# Nanobody substitutions against a glutaredoxin domain-containing protein

The target is a glutaredoxin domain-containing protein from Eubacteriales.

Target sequence: MKVIMYGTLICEDCVEALKVLEEKKIDVDFRDFNEKTENIKGFLKYRDELAMFDEIKKENKIGIPCFVLEDETITLDVEEVMKKAECE

Starting nanobody, numbered sequentially: QVQLVESGGGLVQPGGSLRLSCAASGSFDYILLAGWYRQAPGEQRESVASMFSDGTTDYADSVKGRFTISRDNAKNTVALQMNSLKPEDTAVYYCHAFLYEDGDLYEYWGQGTQVTVSS

A model of the two together, with the target as the first chain:
């Protein structure tokens, strides 16, 4: 299973998620905001459109790590990614 | 806690120039992204110019060649030089940033500063 992960290596939750997914042998396409400008722009298209970020925005947070699955499901929950991997 | 404070807005004739400034106060680790959005009455807020932590800049097509974003990390400020202003640039301009604080990333907005381009 392949998954896109938006985030940064400075974010503790992102580092933990990356560790967990790599231990599970999940193929992670990590879209690091510090590596390429297009990565944060790609993320912002989701964040600016999807209501799932409304509560995150109220807390002045960004909403990372953010996962985009092969079926185009978008989730902030690494557990949902691992559940999907188990069904494969 | 961080605050973003804008200055430099005002009334200017078409073809004129303004320089907006945004100061970040408070304690943070570094700026991932800082920039300017604008909102005209009855319209959605739109990105105008952004500067990323690696120095890369991005501009809306409508302002390319006329606006220049710059950043002074020592003073924690970001500025927008607006040249060749047009009536369609009339809007409230908002400073915007993603900042790292204590191992997490936060979004901040300024209160906005009015720019009016009219003869």
């Amino acid at each position: 299973m392949k998954v896109i992960m938006y985030g940064t290596l400075i974010c503790e939750d992102c580092v933990e998620a990356l560790k967990v997914l790599e231990e599970k042998k999940i193929d992670v396409d990590f879209r690091d905001f510090n590596e390429k400008t297009e990565n944060i722009k790609g993320f912002l298209k989701y964040r600016d459109e999807l209501a799932m970020f409304d509560e995150i925005k109220k807390e002045n947070k960004i909403g990372i790590p953010c996962f985009v699955l092969e079926d185009e499901t978008i989730t902030l929950d690494v557990e949902e990614v691992m559940k999907k991997a188990e069904c494969e | 806690q961080v605050q973003l404070v804008e200055s430099g807005g005002g009334l200017v004739q078409p073809g004129g120039s303004l320089r907006l400034s945004c100061a970040a106060s408070g304690s943070f680790d570094y700026i991932l992204l800082a920039g300017w959005y604008r909102q005209a009455p009855g319209e959605q807020r739109e990105s105008v110019a952004s500067m990323f932590s690696d120095g890369t800049t991005d501009y809306a097509d409508s302002v390319k060649g006329r606006f220049t974003i710059s950043r002074d990390n020592a003073k924690n400020t970001v500025a927008l030089q607006m040249n060749s202003l047009k009536p369609e640039d009339t809007a409230v301009y908002y400073c915007h940033a993603f900042l790292y604080e204590d191992g997490d990333l936060y979004e901040y907005w300024g209160q906005g500063t009015q720019v009016t381009v009219s003869s």

All structures and binding outcomes here come from prediction rather than measurement.

## CDR3 and its partner loops

With Y100T/E107N, the binder is predicted to bind far less tightly than the starting design, the initial baseline. In that baseline, Y100 lies against target T8 and I10 and hydrogen-bonds to T8. E107 forms a salt bridge with target R47 and a backbone hydrogen bond with N60. The substitutions remove a ring and a charge, and no reliable pose emerges to separate their effects.

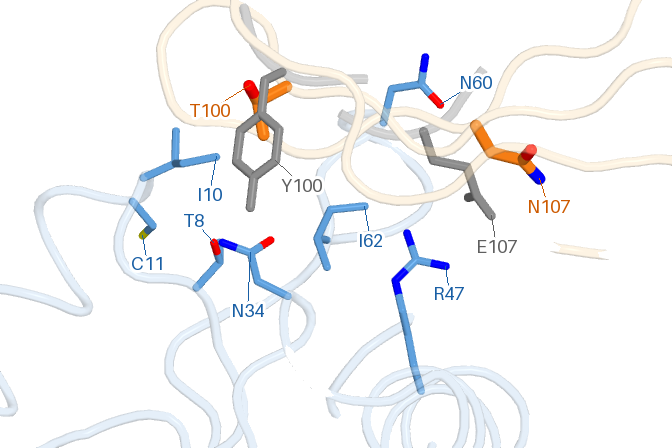
Y100T/E107N near target T8, I10, R47 and N60, with old side chains gray, new ones orange and target residues blue. Throughout, dashed lines are the polar contacts of just the one model drawn; the text goes by what most predictions agree on, which may be fewer bonds.

L32G/T56S/D104Y/E107V is a large predicted regression from the baseline. Glycine gives up the leucine that meets target F33 and I40, and serine trims the side chain touching T37. Neither Y104 nor V107 can keep the salt bridges to target K61 and R47. The complex is too uncertain to assign a cause.

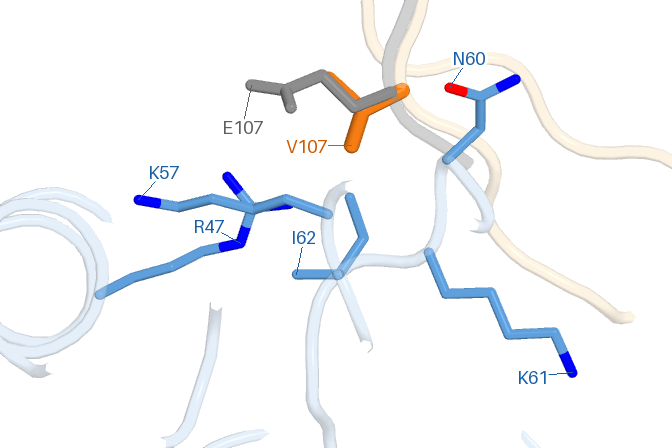
E107V, overlaid on the earlier pose, near target R47, N60 and I62.

Under F98W/Y106S, predicted binding is better, and this design becomes the baseline. In CDR3, F98 contacts target I40, L44 and I62, while the larger W98 also reaches F33, F43 and R47. S106 only grazes N60 and I62, whereas tyrosine rested against N60 and K61. Binder D58 and D104 also lose their salt bridges to target K41 and K61. Fuller coverage of a largely hydrophobic patch by tryptophan plausibly outweighs these losses.

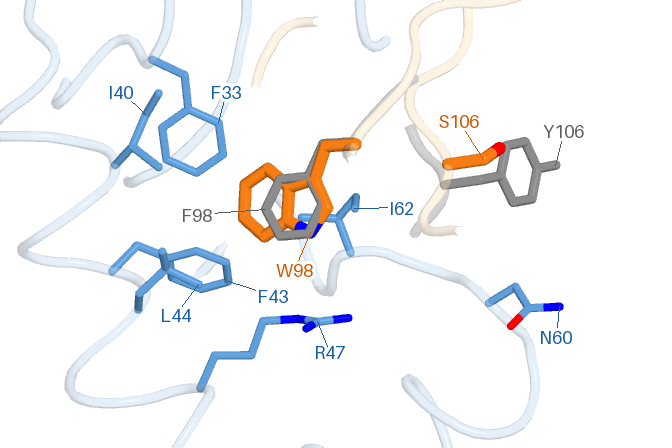
F98W/Y106S with target F33, I40, F43, L44, R47, N60 and I62.

## CDR2 and neighboring contacts

With T57V/D58Y/G103P/E107D, the modelled binder holds the target much less tightly and has no dependable pose. In the baseline, T57 and G103 merely brush target K41 and I10, respectively, while D58 rests against K41. Proline restricts the CDR3 backbone, and aspartate keeps the charge of E107 but shortens its reach toward target R47. Either could contribute.

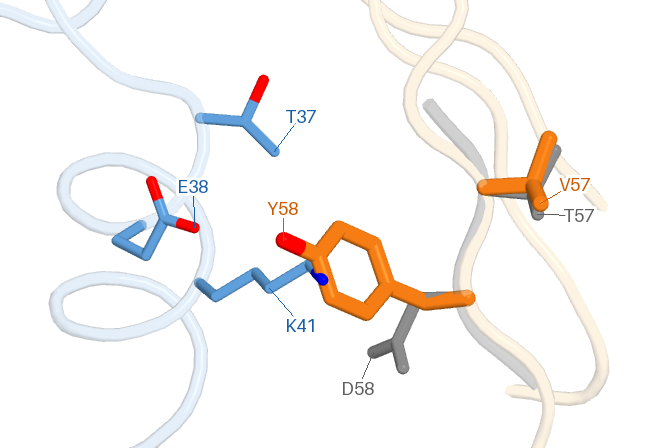
D58Y and T57V, overlaid on the earlier pose, near target T37, E38 and K41.

L32V/F52I is a predicted regression from the baseline, and the pose shifts. In CDR1, L32 sits against target F33 and I40, but the shorter V32 only skims I10 and N34. In CDR2, F52 spans target T37, I40 and K41, whereas I52 meets K36 and T37. Binder L33 gains contact with I40 and D58 regains its salt bridge, but W98 leaves target R47, and Y30 and D54 lose hydrogen bonds to target N34 and T37. The smaller side chains seem to seat the binder less well.

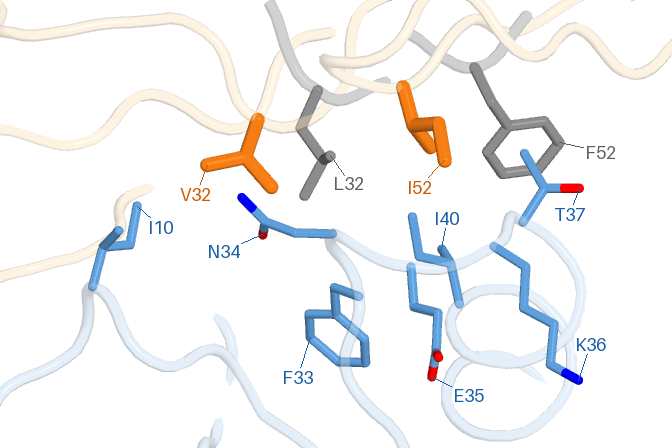
F52I/L32V with target F33, N34, K36, T37 and I40.

Under L33Y/D54Y, computed binding is far worse, with no trustworthy pose. Binder L33 makes only glancing contact with target I40 and L44, and D54 hydrogen-bonds to T37. Crowding by the new rings and loss of that bond are both possible causes.

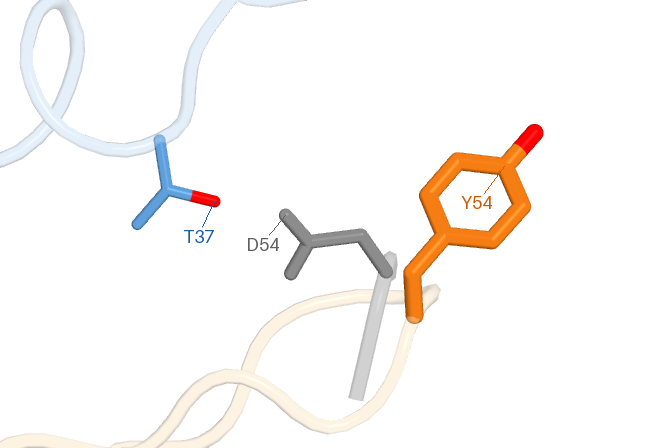
D54Y, overlaid on the earlier pose, beside target T37.

## The edges of the interface

With S53F/S106W, the binder is expected to bind more tightly, and both substitutions enter the baseline. S53 has no persistent contact, but F53 lies against target N34 and I40. W106 turns a light touch on target N60 and I62 into packing against N60 and K61. Both rings cover surface that serine leaves open, so the gain may be shared.

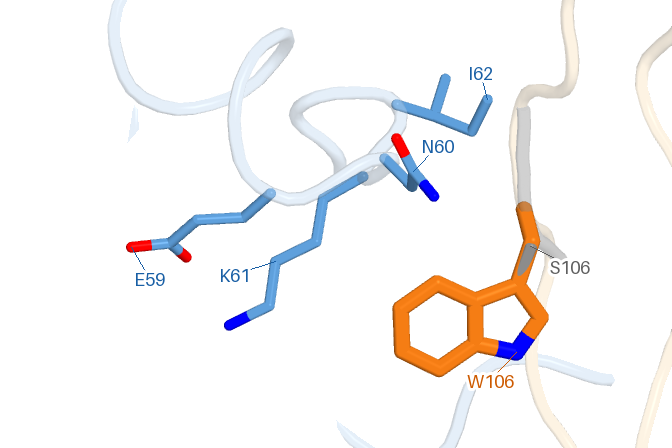
S106W with target E59, N60, K61 and I62.

G103H/E107L is a large predicted regression from the baseline. Like glycine, H103 only brushes target I10, C11 and E12. L107 touches target N60 but loses the backbone hydrogen bond to it and the salt bridge to R47. W98 also separates from R47, and W106 from N60. The pattern suggests that E107 anchors this side of CDR3.

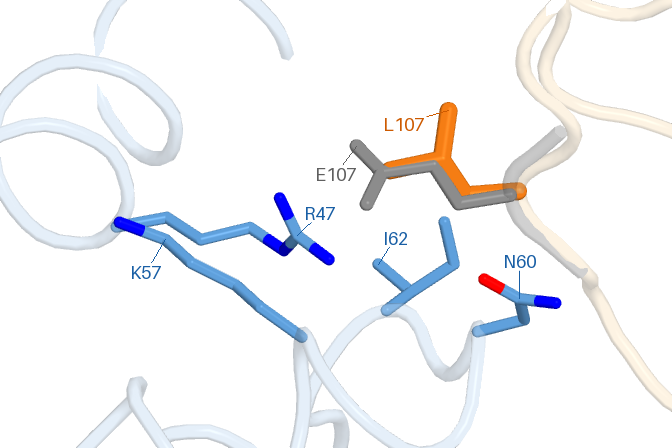
E107L with target R47, K57, N60 and I62.

## The aromatic center

Under Y30L/F52W/W98R/Y100F, predicted binding is far worse, and the binder cannot be placed with confidence. Leucine and phenylalanine lack the hydroxyls with which Y30 bonds to target N34, and Y100 to T8 and N34. W52 adds bulk beside target T37, I40 and K41. R98 brings a positive charge to the hydrophobic patch next to target R47, probably a poor match.

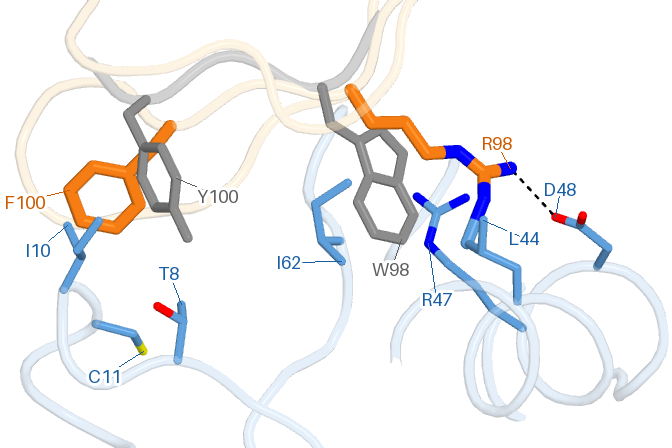
W98R and Y100F with target T8, I10, L44, R47 and I62.

With W98D/Y100F, the binder again appears in the prediction to bind far less tightly and lacks a reliable pose. Aspartate might seem to complement target R47, but it cannot cover F33, I40, F43, L44 and I62 as tryptophan does. The accompanying loss of the Y100 hydroxyl prevents a firm attribution.

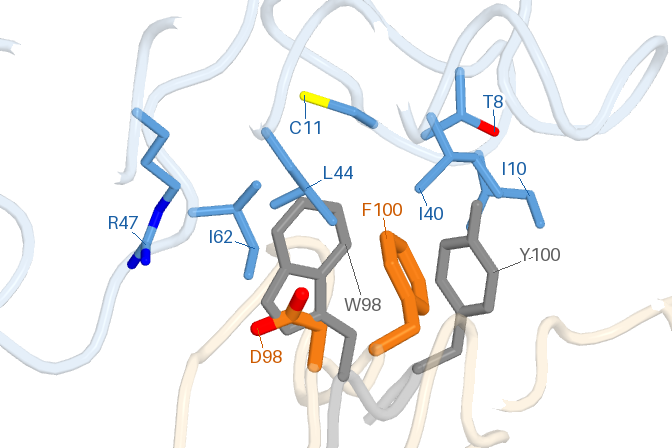
W98D/Y100F with target T8, I10, I40, L44, R47 and I62.

## Polar contacts and adjacent packing

D58H/Y108H is a predicted regression from the baseline. D58 rests against target K41 and Y108 grazes N60, while neither histidine holds a lasting contact. Hydrogen bonds also disappear between binder Y37 and target D48, and between binder Y100 and target T8. An acid likely suits the neighboring lysine better than histidine does.

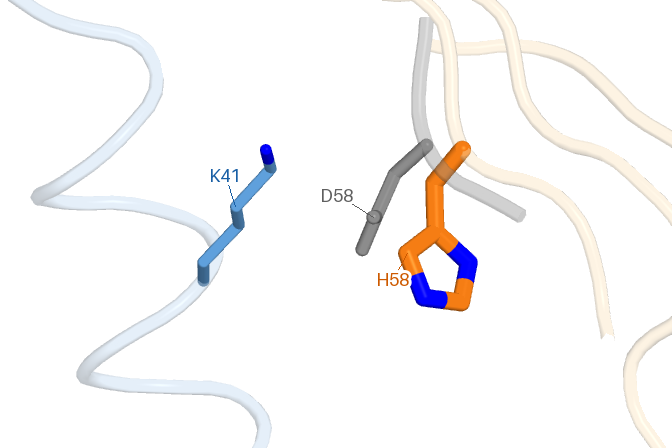
D58H beside target K41.

Under F53N/Y100F, modelled binding is worse. N53 abandons the contacts of F53 with target N34 and I40. F100 still lies against target T8 and I10 but cannot hydrogen-bond to T8 or N34. W98 loses target R47, although D58 recovers its salt bridge with K41. Since a pose survives here, Y100F alone probably does not explain the earlier loss of a pose under W98D/Y100F.

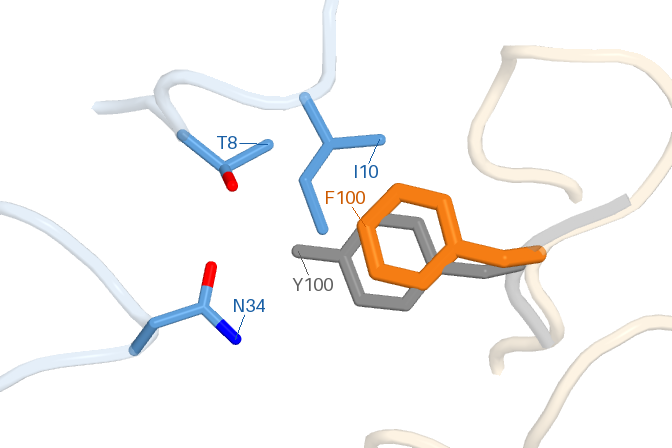
Y100F with target T8, I10 and N34.

With L32F/L105N, the binder is computed to bind much less tightly. F32 turns toward target T8 and I10, away from the F33 and I40 that leucine contacts. N105 keeps target I62 and adds I64 but loses F33, placing a polar amide among hydrophobic groups. Binder F53 loses target I40, and binder Y37 and Y100 lose hydrogen bonds to D48 and T8. A restored salt bridge from D104 to target K61 does not appear to compensate.

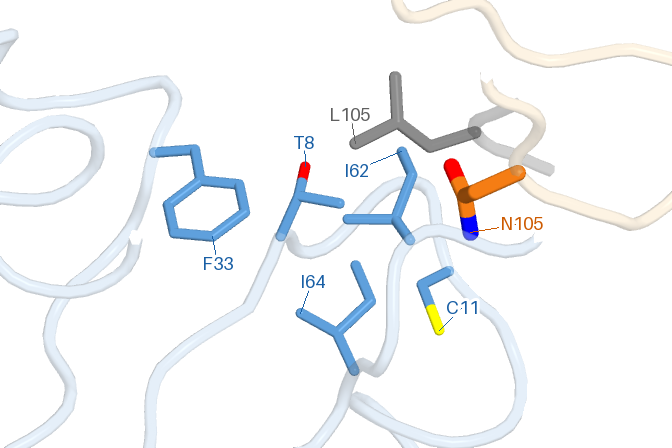
L105N with target T8, F33, I62 and I64.

## CDR2 along target N34 to K41

Y30G/F52Y/G55D/T56H is a predicted improvement on the baseline and replaces it. Y52 preserves the ring contacts with target T37, I40 and K41, and H56 rests against T37 where threonine made a hydrogen bond. Binder F53 gains target K36, and D58 forms its salt bridge with K41. Position 55 stays out of steady contact, G30 surrenders the tyrosine's contacts with target I10 and N34, and binder Y37 loses its bond to D48. A better CDR2 fit is plausible, but the contacts single out no substitution.

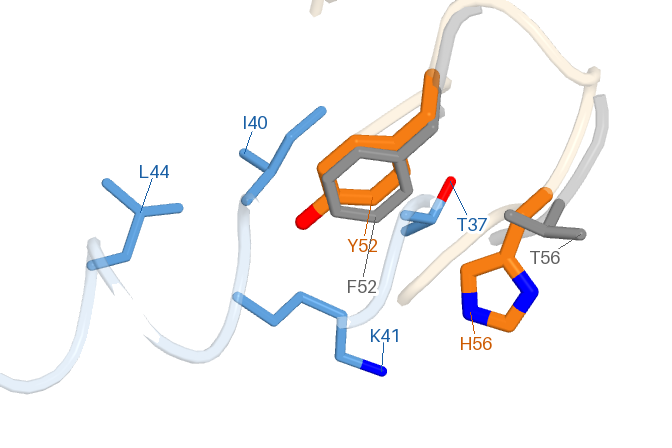
F52Y and T56H with target T37, I40, K41 and L44.

Under L32H/F53L, expected binding is far worse. H32 retains target F33 but not I40, and L53 only grazes N34 where the ring covered N34, K36 and I40. W98 picks up target I40 but loses R47, and L105 loses F33. Hydrophobicity alone seems insufficient at position 53.

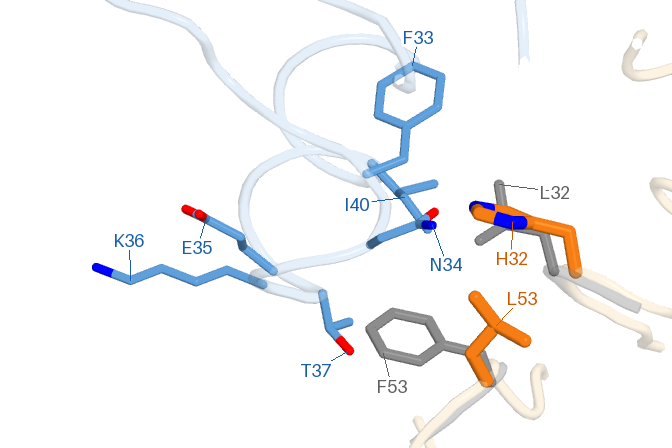
F53L/L32H with target F33, N34, K36 and I40.

With F53A/H56N/Y100F/E101L, the binder is predicted to bind far less tightly. A53 has no stable contact, and F100 keeps target I10 but loses the hydrogen bond to N34. N56 still meets target T37, and position 101 makes no lasting contact before or after. The missing ring and hydroxyl are the likeliest causes.

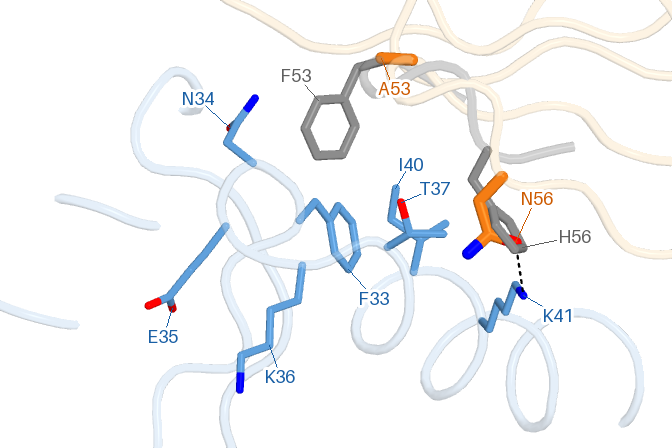
F53A and H56N with target N34, K36, T37 and I40.

Y52R/F53W is a predicted regression from the baseline. R52 hydrogen-bonds to the backbone of target N34 and contacts K36 and T37, leaving I40 and K41. W53, despite its size, only brushes N34. Binder D54 and H56 lose target T37, and W98 trades R47 for I40. New backbone hydrogen bonds from G103 to target E12 and from E107 to N60 apparently fail to offset the lost packing.

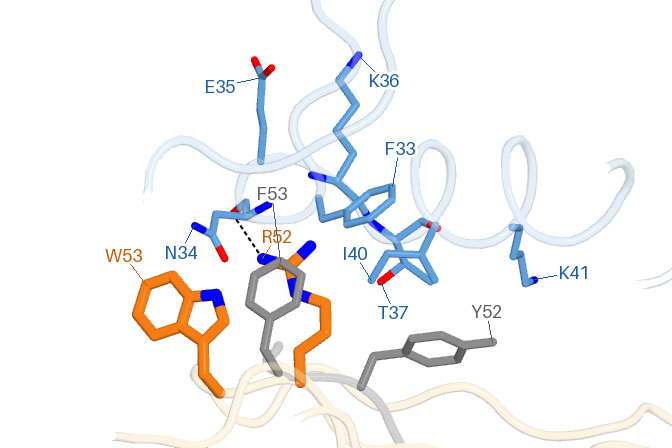
Y52R/F53W with target N34, K36, T37, I40 and K41.

Under Y52L/W98M, computed binding is far worse, and no convincing pose remains. The baseline has Y52 against target T37, I40 and K41, and W98 against F33, F43, L44, R47 and I62. Both replacements are hydrophobic, which suggests that ring size and shape matter at one or both sites.

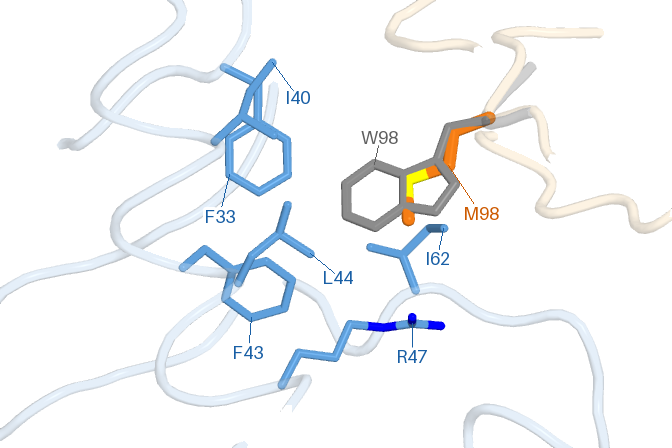
W98M, overlaid on the earlier pose, with target F33, F43, L44, R47 and I62.

## What the target favors

The best design carries Y30G/F52Y/S53F/G55D/T56H/F98W/Y106W. It is predicted to bind far better than the starting nanobody, with a confidently modelled interface.

Final sequence: QVQLVESGGGLVQPGGSLRLSCAASGSFDGILLAGWYRQAPGEQRESVASMYFDDHTDYADSVKGRFTISRDNAKNTVALQMNSLKPEDTAVYYCHAWLYEDGDLWEYWGQGTQVTVSS

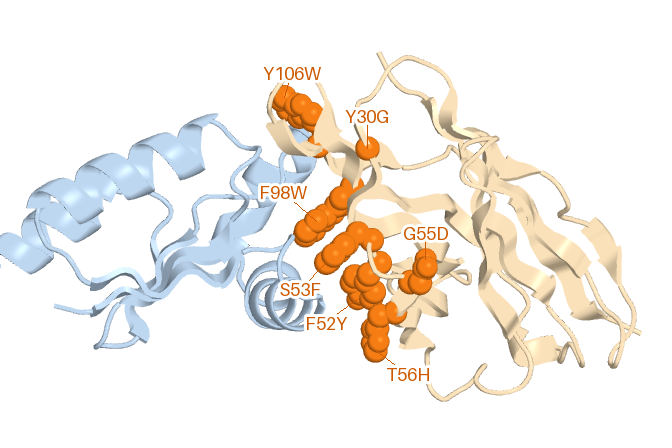
The final complex, with the target pale blue, the binder pale orange and side chains that differ from the start as orange spheres.

Because substitutions always come in groups, single-position preferences are inferences. In CDR3, the predictions favor tryptophan at 98 over target F33, F43, L44, R47 and I62, with leucine at 105 against F33, I62 and I64. They also favor tyrosine at 100 for target I10 and N34, tryptophan at 106 against N60 and K61, and glutamate at 107 to reach R47.

In CDR1 and CDR2, they favor leucine at 32 against target F33 and I40, tyrosine or phenylalanine at 52 across T37, I40 and K41, and phenylalanine at 53. Binder D54 and H56 engage target T37, and D58 pairs with K41. The Y30 side chain and the D104 salt bridge appear dispensable.

The predictions disfavor charged or nonaromatic residues at 98, asparagine at 105, loss of the Y100 hydroxyl, and shortening or neutralizing E107. Fit seems to count for more than bulk, since both smaller and larger replacements for L32 and F53 occur only in designs with weaker predicted binding.